# An antibody Fv against G5P of phage phiLf

The binder covers a patch of β-strands and an adjoining loop, part acidic and part hydrophobic, on the DNA-binding protein G5P of Xanthomonas phage phiLf.

Target: MKVQIMSSAVAVRSFPAREGKPATHFREQTAAVLREGDFPLPFTIGLDEDQPPYGEGFYIIDPKSLQNNKFGGLEFGRRIRLIPDLTAKLQQQPAKVG

Starting Fv: VH: QVQLQESGPGLVKPSETLSLTCTVSGFSVTSYNLHWVRQAPGKGLEWLGVISKNGIPAYNTPFTSRLTISVDTSKNQFSLKLSSVTAADTAVYYCARQDGAAFAHWGQGTLVTVSS VL: EIVLTQSPDFQSVTPKEKVTITCRASQSVDDKLHWYQQKPDQSPKLLIKHISTLESGIPSRFSGSGSGTDFTLTINSLEAEDAATYYCQQTFIPRATFGQGTKLEIK

Predicted structure:
Amino acid sequence: MKVQIMSSAVAVRSFPAREGKPATHFREQTAAVLREGDFPLPFTIGLDEDQPPYGEGFYIIDPKSLQNNKFGGLEFGRRIRLIPDLTAKLQQQPAKVG
Amino acid sequence: QVQLQESGPGLVKPSETLSLTCTVSGFSVTSYNLHWVRQAPGKGLEWLGVISKNGIPAYNTPFTSRLTISVDTSKNQFSLKLSSVTAADTAVYYCARQDGAAFAHWGQGTLVTVSS
Amino acid sequence: EIVLTQSPDFQSVTPKEKVTITCRASQSVDDKLHWYQQKPDQSPKLLIKHISTLESGIPSRFSGSGSGTDFTLTINSLEAEDAATYYCQQTFIPRATFGQGTKLEIK
Repeated sequence: MKVQIMSSAVAVRSFPAREGKPATHFREQTAAVLREGDFPLPFTIGLDEDQPPYGEGFYIIDPKSLQNNKFGGLEFGRRIRLIPDLTAKLQQQPAKVG
Repeated sequence: QVQLQESGPGLVKPSETLSLTCTVSGFSVTSYNLHWVRQAPGKGLEWLGVISKNGIPAYNTPFTSRLTISVDTSKNQFSLKLSSVTAADTAVYYCARQDGAAFAHWGQGTLVTVSS
Repeated sequence: EIVLTQSPDFQSVTPKEKVTITCRASQSVDDKLHWYQQKPDQSPKLLIKHISTLESGIPSRFSGSGSGTDFTLTINSLEAEDAATYYCQQTFIPRATFGQGTKLEIK
């Protein structure tokens, strides 16, 4: 499942401190899933607190992002992880003049 | 029956924020992915961004820091805000509805001129 | 970025002749290649989606073909009303791009 990160920009969503809980901050990047027969699907990908942002480029979803649900089906775990799609970068080489 | 119509000021001063609204009818903004496209005078078409039916935006790379696309479900509208405009942002702005991977329905377009 | 290069930029044509416009992509775009017509002071109009699928209400004289990086829009018998600018578009990646346009005029 191929994903594009269009910008390395990180958005921070902040929630104020509450009784017994510190303020929380969520770090996110905008991504899109590349799909057959349809326009790419935009989604937000969450970053762990110490995770560096993904650079612009093409990725695949790391299979380790999947886990079983209670019914034996597949679901994504707490974080979707991306690994670089080296085949996509090779396909994007500039066209030759001509 | 499907209609999209852009509205907003036709003149914006440099450094200010360009703000446009697309009012749709014949469908709900929550049922389709919706796009903004612009065309500078005498130039080609430039995709600006999309907002998904679930309210998730994605922006063309040069505009990531200046562009916000949002939806108002109660008014069946979606909007564009482009900050810190220059003369290079003078264009006809179109809203469009995605049908599969193509843009089958377009608004009439609205000219926005950036000038002192 | 995926660059779409159209050819020719401009063509003056006689009614009833066959017109061919090409679009070359800088990388493969699978089947995410679409064609639009734009008349002066009008919004773009979708003609063909997914290389060769004719949009509803579009005359059958329009057709599309190609694969990979090389695509063609054909008008088999040009009508006077077909004078317009034509754009190809890819939507393979989120940063959708359009060709620079091909302007057709009637002699």

All structures are predicted, and each outcome comes from comparing computed interfaces rather than from measurement. Numbering is sequential along each chain. H: and L: mark the binder's heavy and light chains, and unprefixed residues belong to the target. Each variant is built on, and compared with, the best design so far, called the incumbent.

## CDR-L3 and CDR-H2

L:T91→F is disfavored by the calculation. It replaces a small polar side chain in CDR-L3 with an aromatic ring. Neither this variant nor the starting Fv is placed reliably on the target, so contacts cannot explain the result.

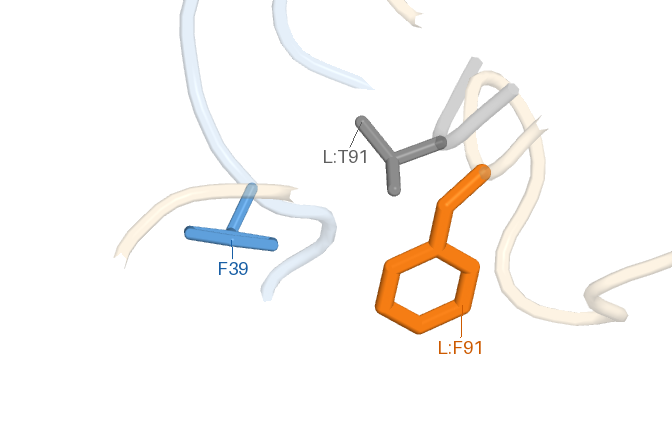
L:T91→F beside F39, with the old side chain gray, the new one orange and the target blue. Here and below, any dashes link polar atoms that lie close in one sampled model; the text follows the consensus of the predictions, so the two can differ.

With H:I56→P, predicted affinity rises sharply, and the variant becomes the incumbent. The complex now has a credible arrangement, with this CDR-H2 proline against the strand residues P42, F43 and T44. A compact nonpolar side chain plausibly suits that surface, though the uncertain starting structure prevents a direct comparison.

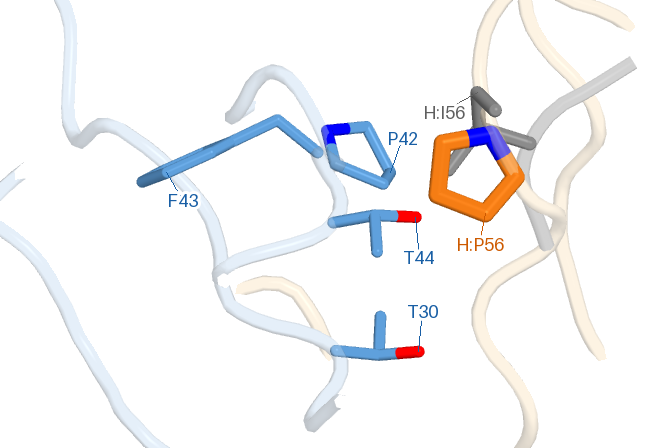
H:I56→P with T30, P42, F43 and T44.

L:P94→L is expected to enhance affinity and is carried forward. The proline lies against Q4, M6, A32 and P40. Leucine keeps the last three, reaches F39 and forms a backbone hydrogen bond to Q4. Nearby, L:A96 meets F39 while L:I93 leaves Q4. The benefit may come from the longer hydrophobic side chain, the backbone NH that proline lacks, or both.

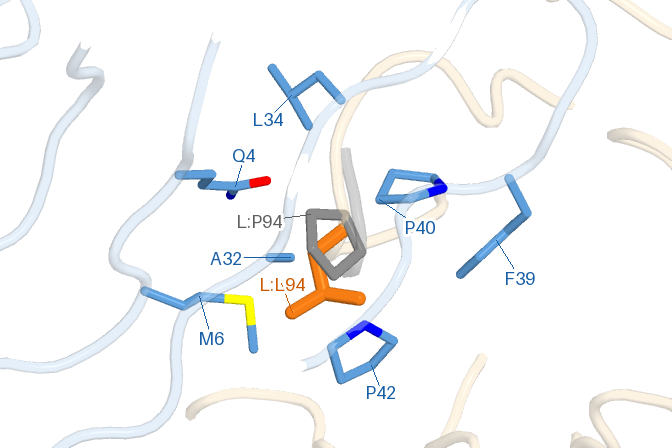
L:P94→L among Q4, M6, A32, F39 and P40.

H:P56→V + H:A104→P + L:D30→E + L:F92→H is slightly superior by the score, and all four substitutions enter the incumbent. Valine covers P42 and F43 just as proline does. H:104 and L:30 make no persistent contact before or after, and L:92 still only grazes L34 and P40. Elsewhere, H:V50 gains P42 and L:K32 stops packing against D38. The small gain cannot be assigned to any one substitution.

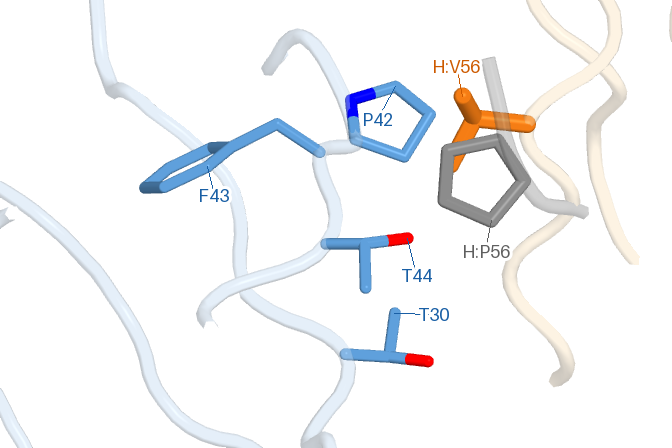
H:P56→V with T30, P42, F43 and T44.

## The target loop from R35 to F39

H:Q98→N leaves predicted affinity essentially unchanged, so glutamine stays. The shorter CDR-H3 amide loses the hydrogen bond to D38 but still rests on F39, which H:V50 now also touches. That hydrogen bond appears dispensable.

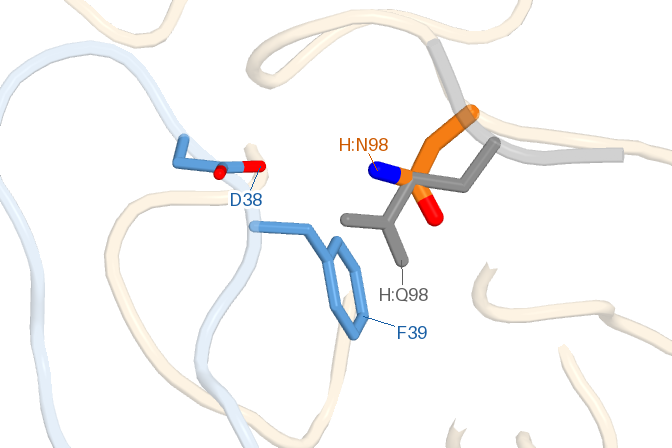
H:Q98→N beside D38 and F39.

H:A101→R is strongly disfavored by the calculation. Alanine simply sits against D38, whereas arginine spreads over G37, D38 and F39 and hydrogen-bonds to the backbone of R35 and D38. L:K32 trades its bond to R35 for a salt bridge with E36. However, the main-chain hydrogen bond between H:G100 and F39 disappears, and H:V50 leaves P42. A positive charge looks apt for an acidic loop, but its bulk here probably disturbs the fit.

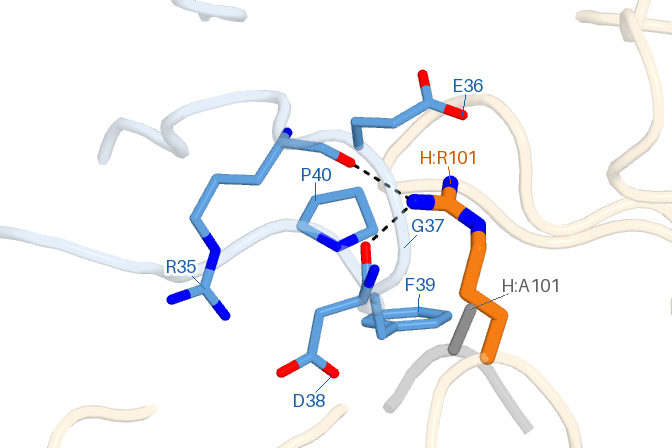
H:A101→R along the target loop from R35 to P40.

L:K32→D is about level by the score and is not adopted. The CDR-L1 lysine touches G37 and hydrogen-bonds to the backbone of R35 and D38, while aspartate holds no lasting contact. Since even a charge reversal is tolerated, those bonds seem to contribute little.

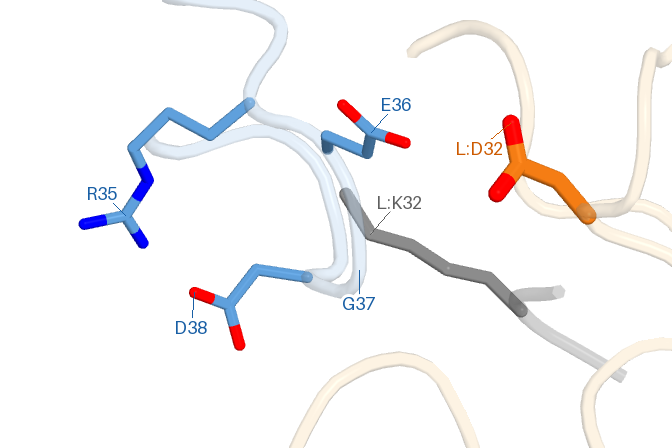
L:K32→D with R35, E36, G37 and D38.

The calculation is similarly indifferent to L:K32→H, and lysine remains. Histidine lies along E36, G37 and D38, with a hydrogen bond to the G37 backbone replacing those of lysine. Three different chemistries fare alike, suggesting a permissive position.

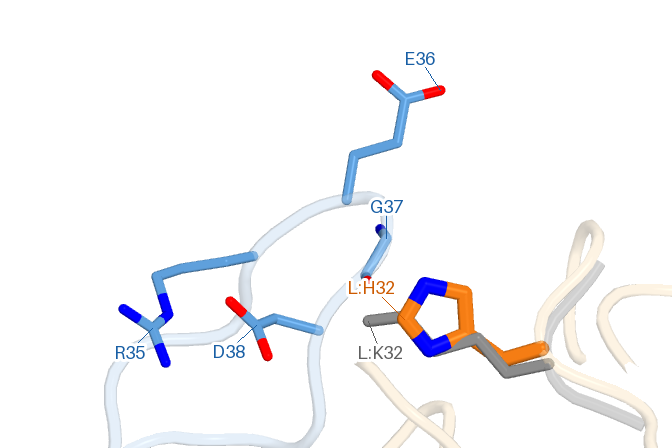
L:K32→H with R35, E36, G37 and D38.

## Around Q4, M6 and P40

H:H35→L + L:H50→V + L:I93→S + L:L94→Q produces no clear shift in predicted affinity, and the incumbent stands. H:35 keeps its contact with F39, while L:50 loses G37. L:93 exchanges packing against F58 for a hydrogen bond to Q4. Glutamine at L:94 preserves the contacts of leucine and adds a bond to the P40 backbone. Elsewhere, L:E30 pairs with K2, and L:K32 loses its bonds to the loop. Gains and losses may cancel.

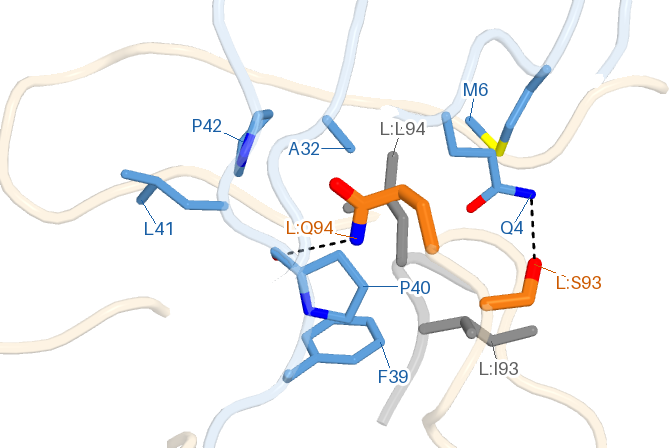
L:L94→Q + L:I93→S near Q4, M6, A32 and P40.

L:L94→V is expected to reduce affinity slightly. Valine retains the backbone bond to Q4 and touches Q4, M6 and P40, but falls short of A32. H:V50 also loses P42. The reach of leucine may therefore be modestly useful. New light-chain contacts with the target's C-terminal tail bring no net benefit.

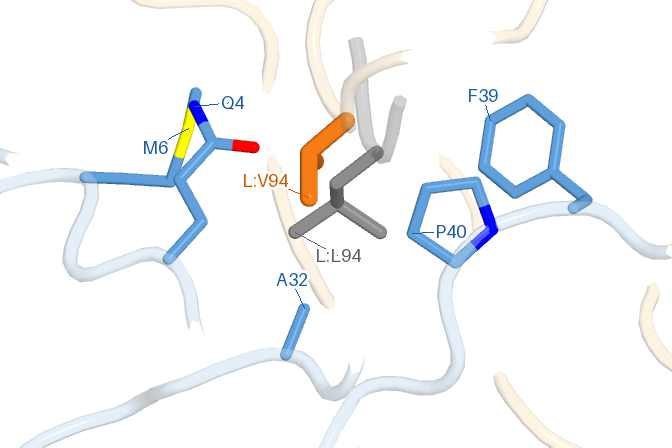
L:L94→V among Q4, M6, A32, F39 and P40.

## F39 and the strand at P42

H:N33→L + H:V56→Y + H:A58→Y + H:Q98→V is inferior by the score. H:33 goes from brushing L41 to resting on F39, and H:98 keeps F39 without its bond to D38. Tyrosine at H:56 gives up P42 and F43, while tyrosine at H:58 shifts from P42 to M6 and T30. H:V50 loses P42 too. The large rings may pry CDR-H2 off the strand, though their effect is not isolated.

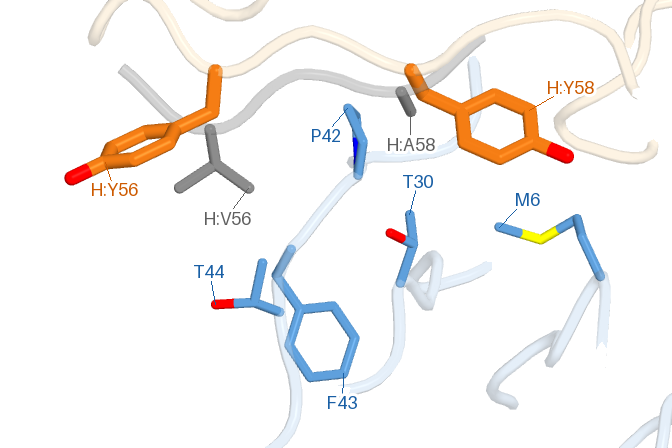
H:A58→Y + H:V56→Y with M6, T30, P42, F43 and T44.

For H:V56→T + H:A58→T + H:F103→V + L:R95→H, predicted affinity falls steeply. H:56 keeps P42 but loses F43, and H:58 now only skims P42, M6 and T30. Shrinking H:103 removes its contact with F39, while L:95 settles more firmly against M6. F39 also loses H:W47 and the bond from H:G100, and P42 loses H:V50. A loosened pocket around F39 is a plausible cause, but any of the substitutions could contribute.

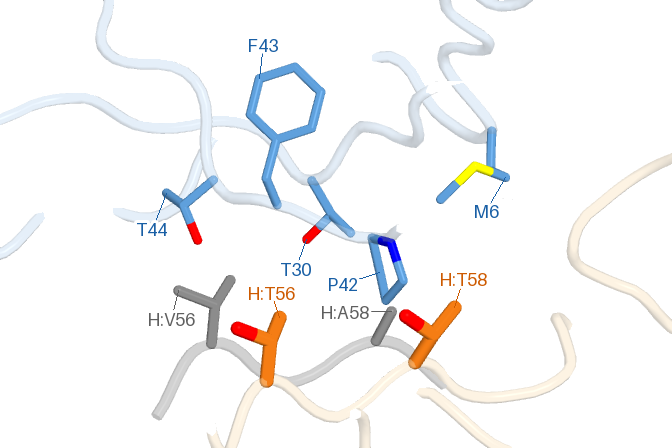
H:V56→T + H:A58→T with M6, T30, P42, F43 and T44.

H:V56→I + H:Q98→E + L:I93→T + L:L94→V is far inferior by the score. H:56 and L:93 keep their partners, and valine at L:94 again misses A32. Glutamate at H:98 still touches F39, but puts a negative charge beside D38 in place of a hydrogen bond. H:W47 loses F39, and H:V50 and H:A58 lose P42. Because asparagine sheds the same bond harmlessly and L:L94→V alone costs little, charge repulsion is a reasonable but unproven suspect.

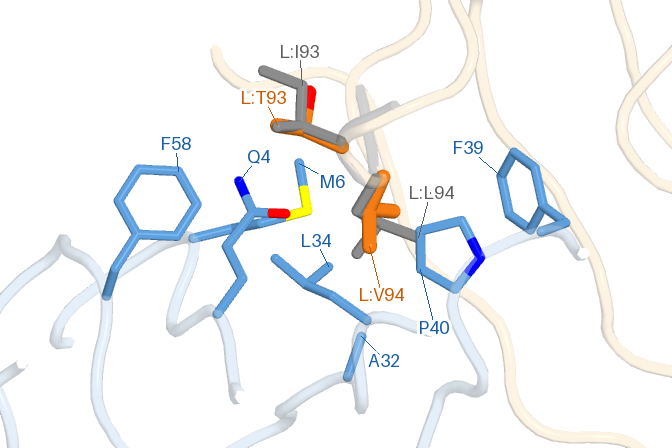
L:L94→V + L:I93→T near Q4, M6, A32, P40 and F58.

The calculation disfavors H:G100→I. Glycine bonds backbone to backbone with F39, whereas isoleucine lacks that bond and makes only glancing contact with G37, D38 and F39. H:V50 also leaves P42, and L:H50 leaves G37. A branched side chain probably keeps the two main chains apart.

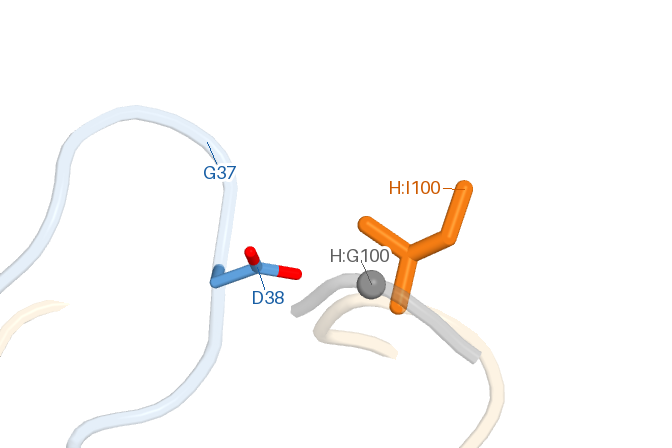
H:G100→I beside G37 and D38.

H:S52→F is expected to reduce affinity greatly. Serine touches only P42, while phenylalanine spans F39, L41 and P42. Its neighbors, however, lose their hold: H:V50 on P42, and H:V56 on both P42 and F43. The ring seems to act as a wedge, gaining contacts at the expense of the rest of CDR-H2.

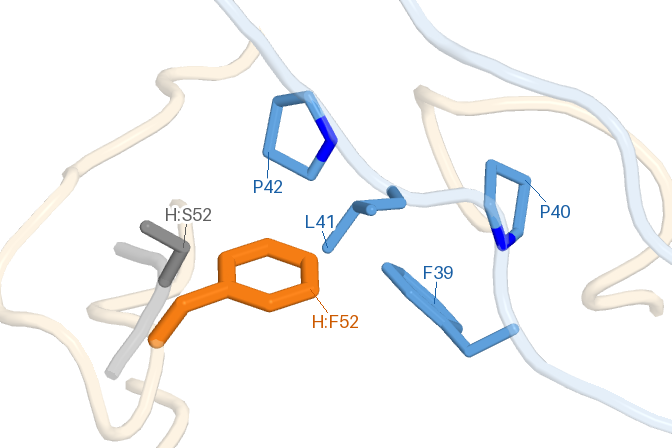
H:S52→F with F39, P40, L41 and P42.

## The whole interface

The best design is the incumbent established by the fourth variant. Relative to the start it carries H:I56→V + H:A104→P + L:D30→E + L:F92→H + L:P94→L and is far superior by the score. Its interface is predicted with moderate confidence.

Final Fv: VH: QVQLQESGPGLVKPSETLSLTCTVSGFSVTSYNLHWVRQAPGKGLEWLGVISKNGVPAYNTPFTSRLTISVDTSKNQFSLKLSSVTAADTAVYYCARQDGAAFPHWGQGTLVTVSS VL: EIVLTQSPDFQSVTPKEKVTITCRASQSVEDKLHWYQQKPDQSPKLLIKHISTLESGIPSRFSGSGSGTDFTLTINSLEAEDAATYYCQQTHILRATFGQGTKLEIK

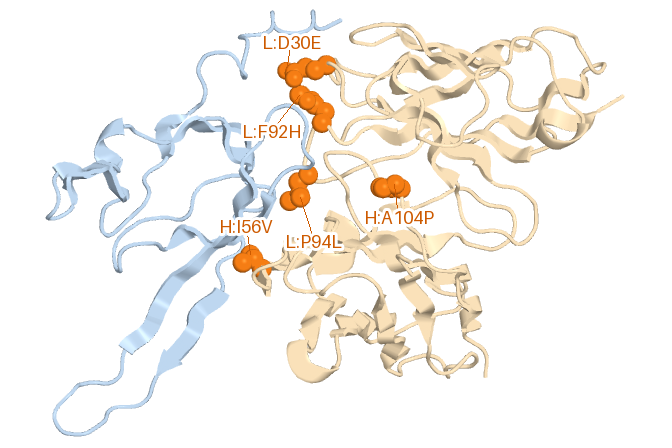
The final complex, with the target pale blue, the binder pale orange and side chains that differ from the start as orange spheres.

The predictions favor a binder that encloses F39 and lies close against P42. Around F39 sit the rings of H:H35, H:W47 and H:F103, together with L:T91, L:A96 and a neutral amide at H:98. Glycine at H:100 and alanine at H:101 appear to leave room for the main-chain bond to F39.

Along P42 and F43, the preferred side chains are compact: H:V50, H:S52, H:A58, and valine or proline at H:56. At L:94, leucine is favored over proline and slightly over valine, bonding to Q4 through its backbone while covering M6, A32 and P40. L:32 tolerates varied chemistry.

The predictions argue against bulk at H:52, H:100, H:101 and L:91. With less certainty, since these changes come in combinations, they also discourage large rings at H:56 and H:58, a smaller residue at H:103, and a negative charge at H:98 facing D38.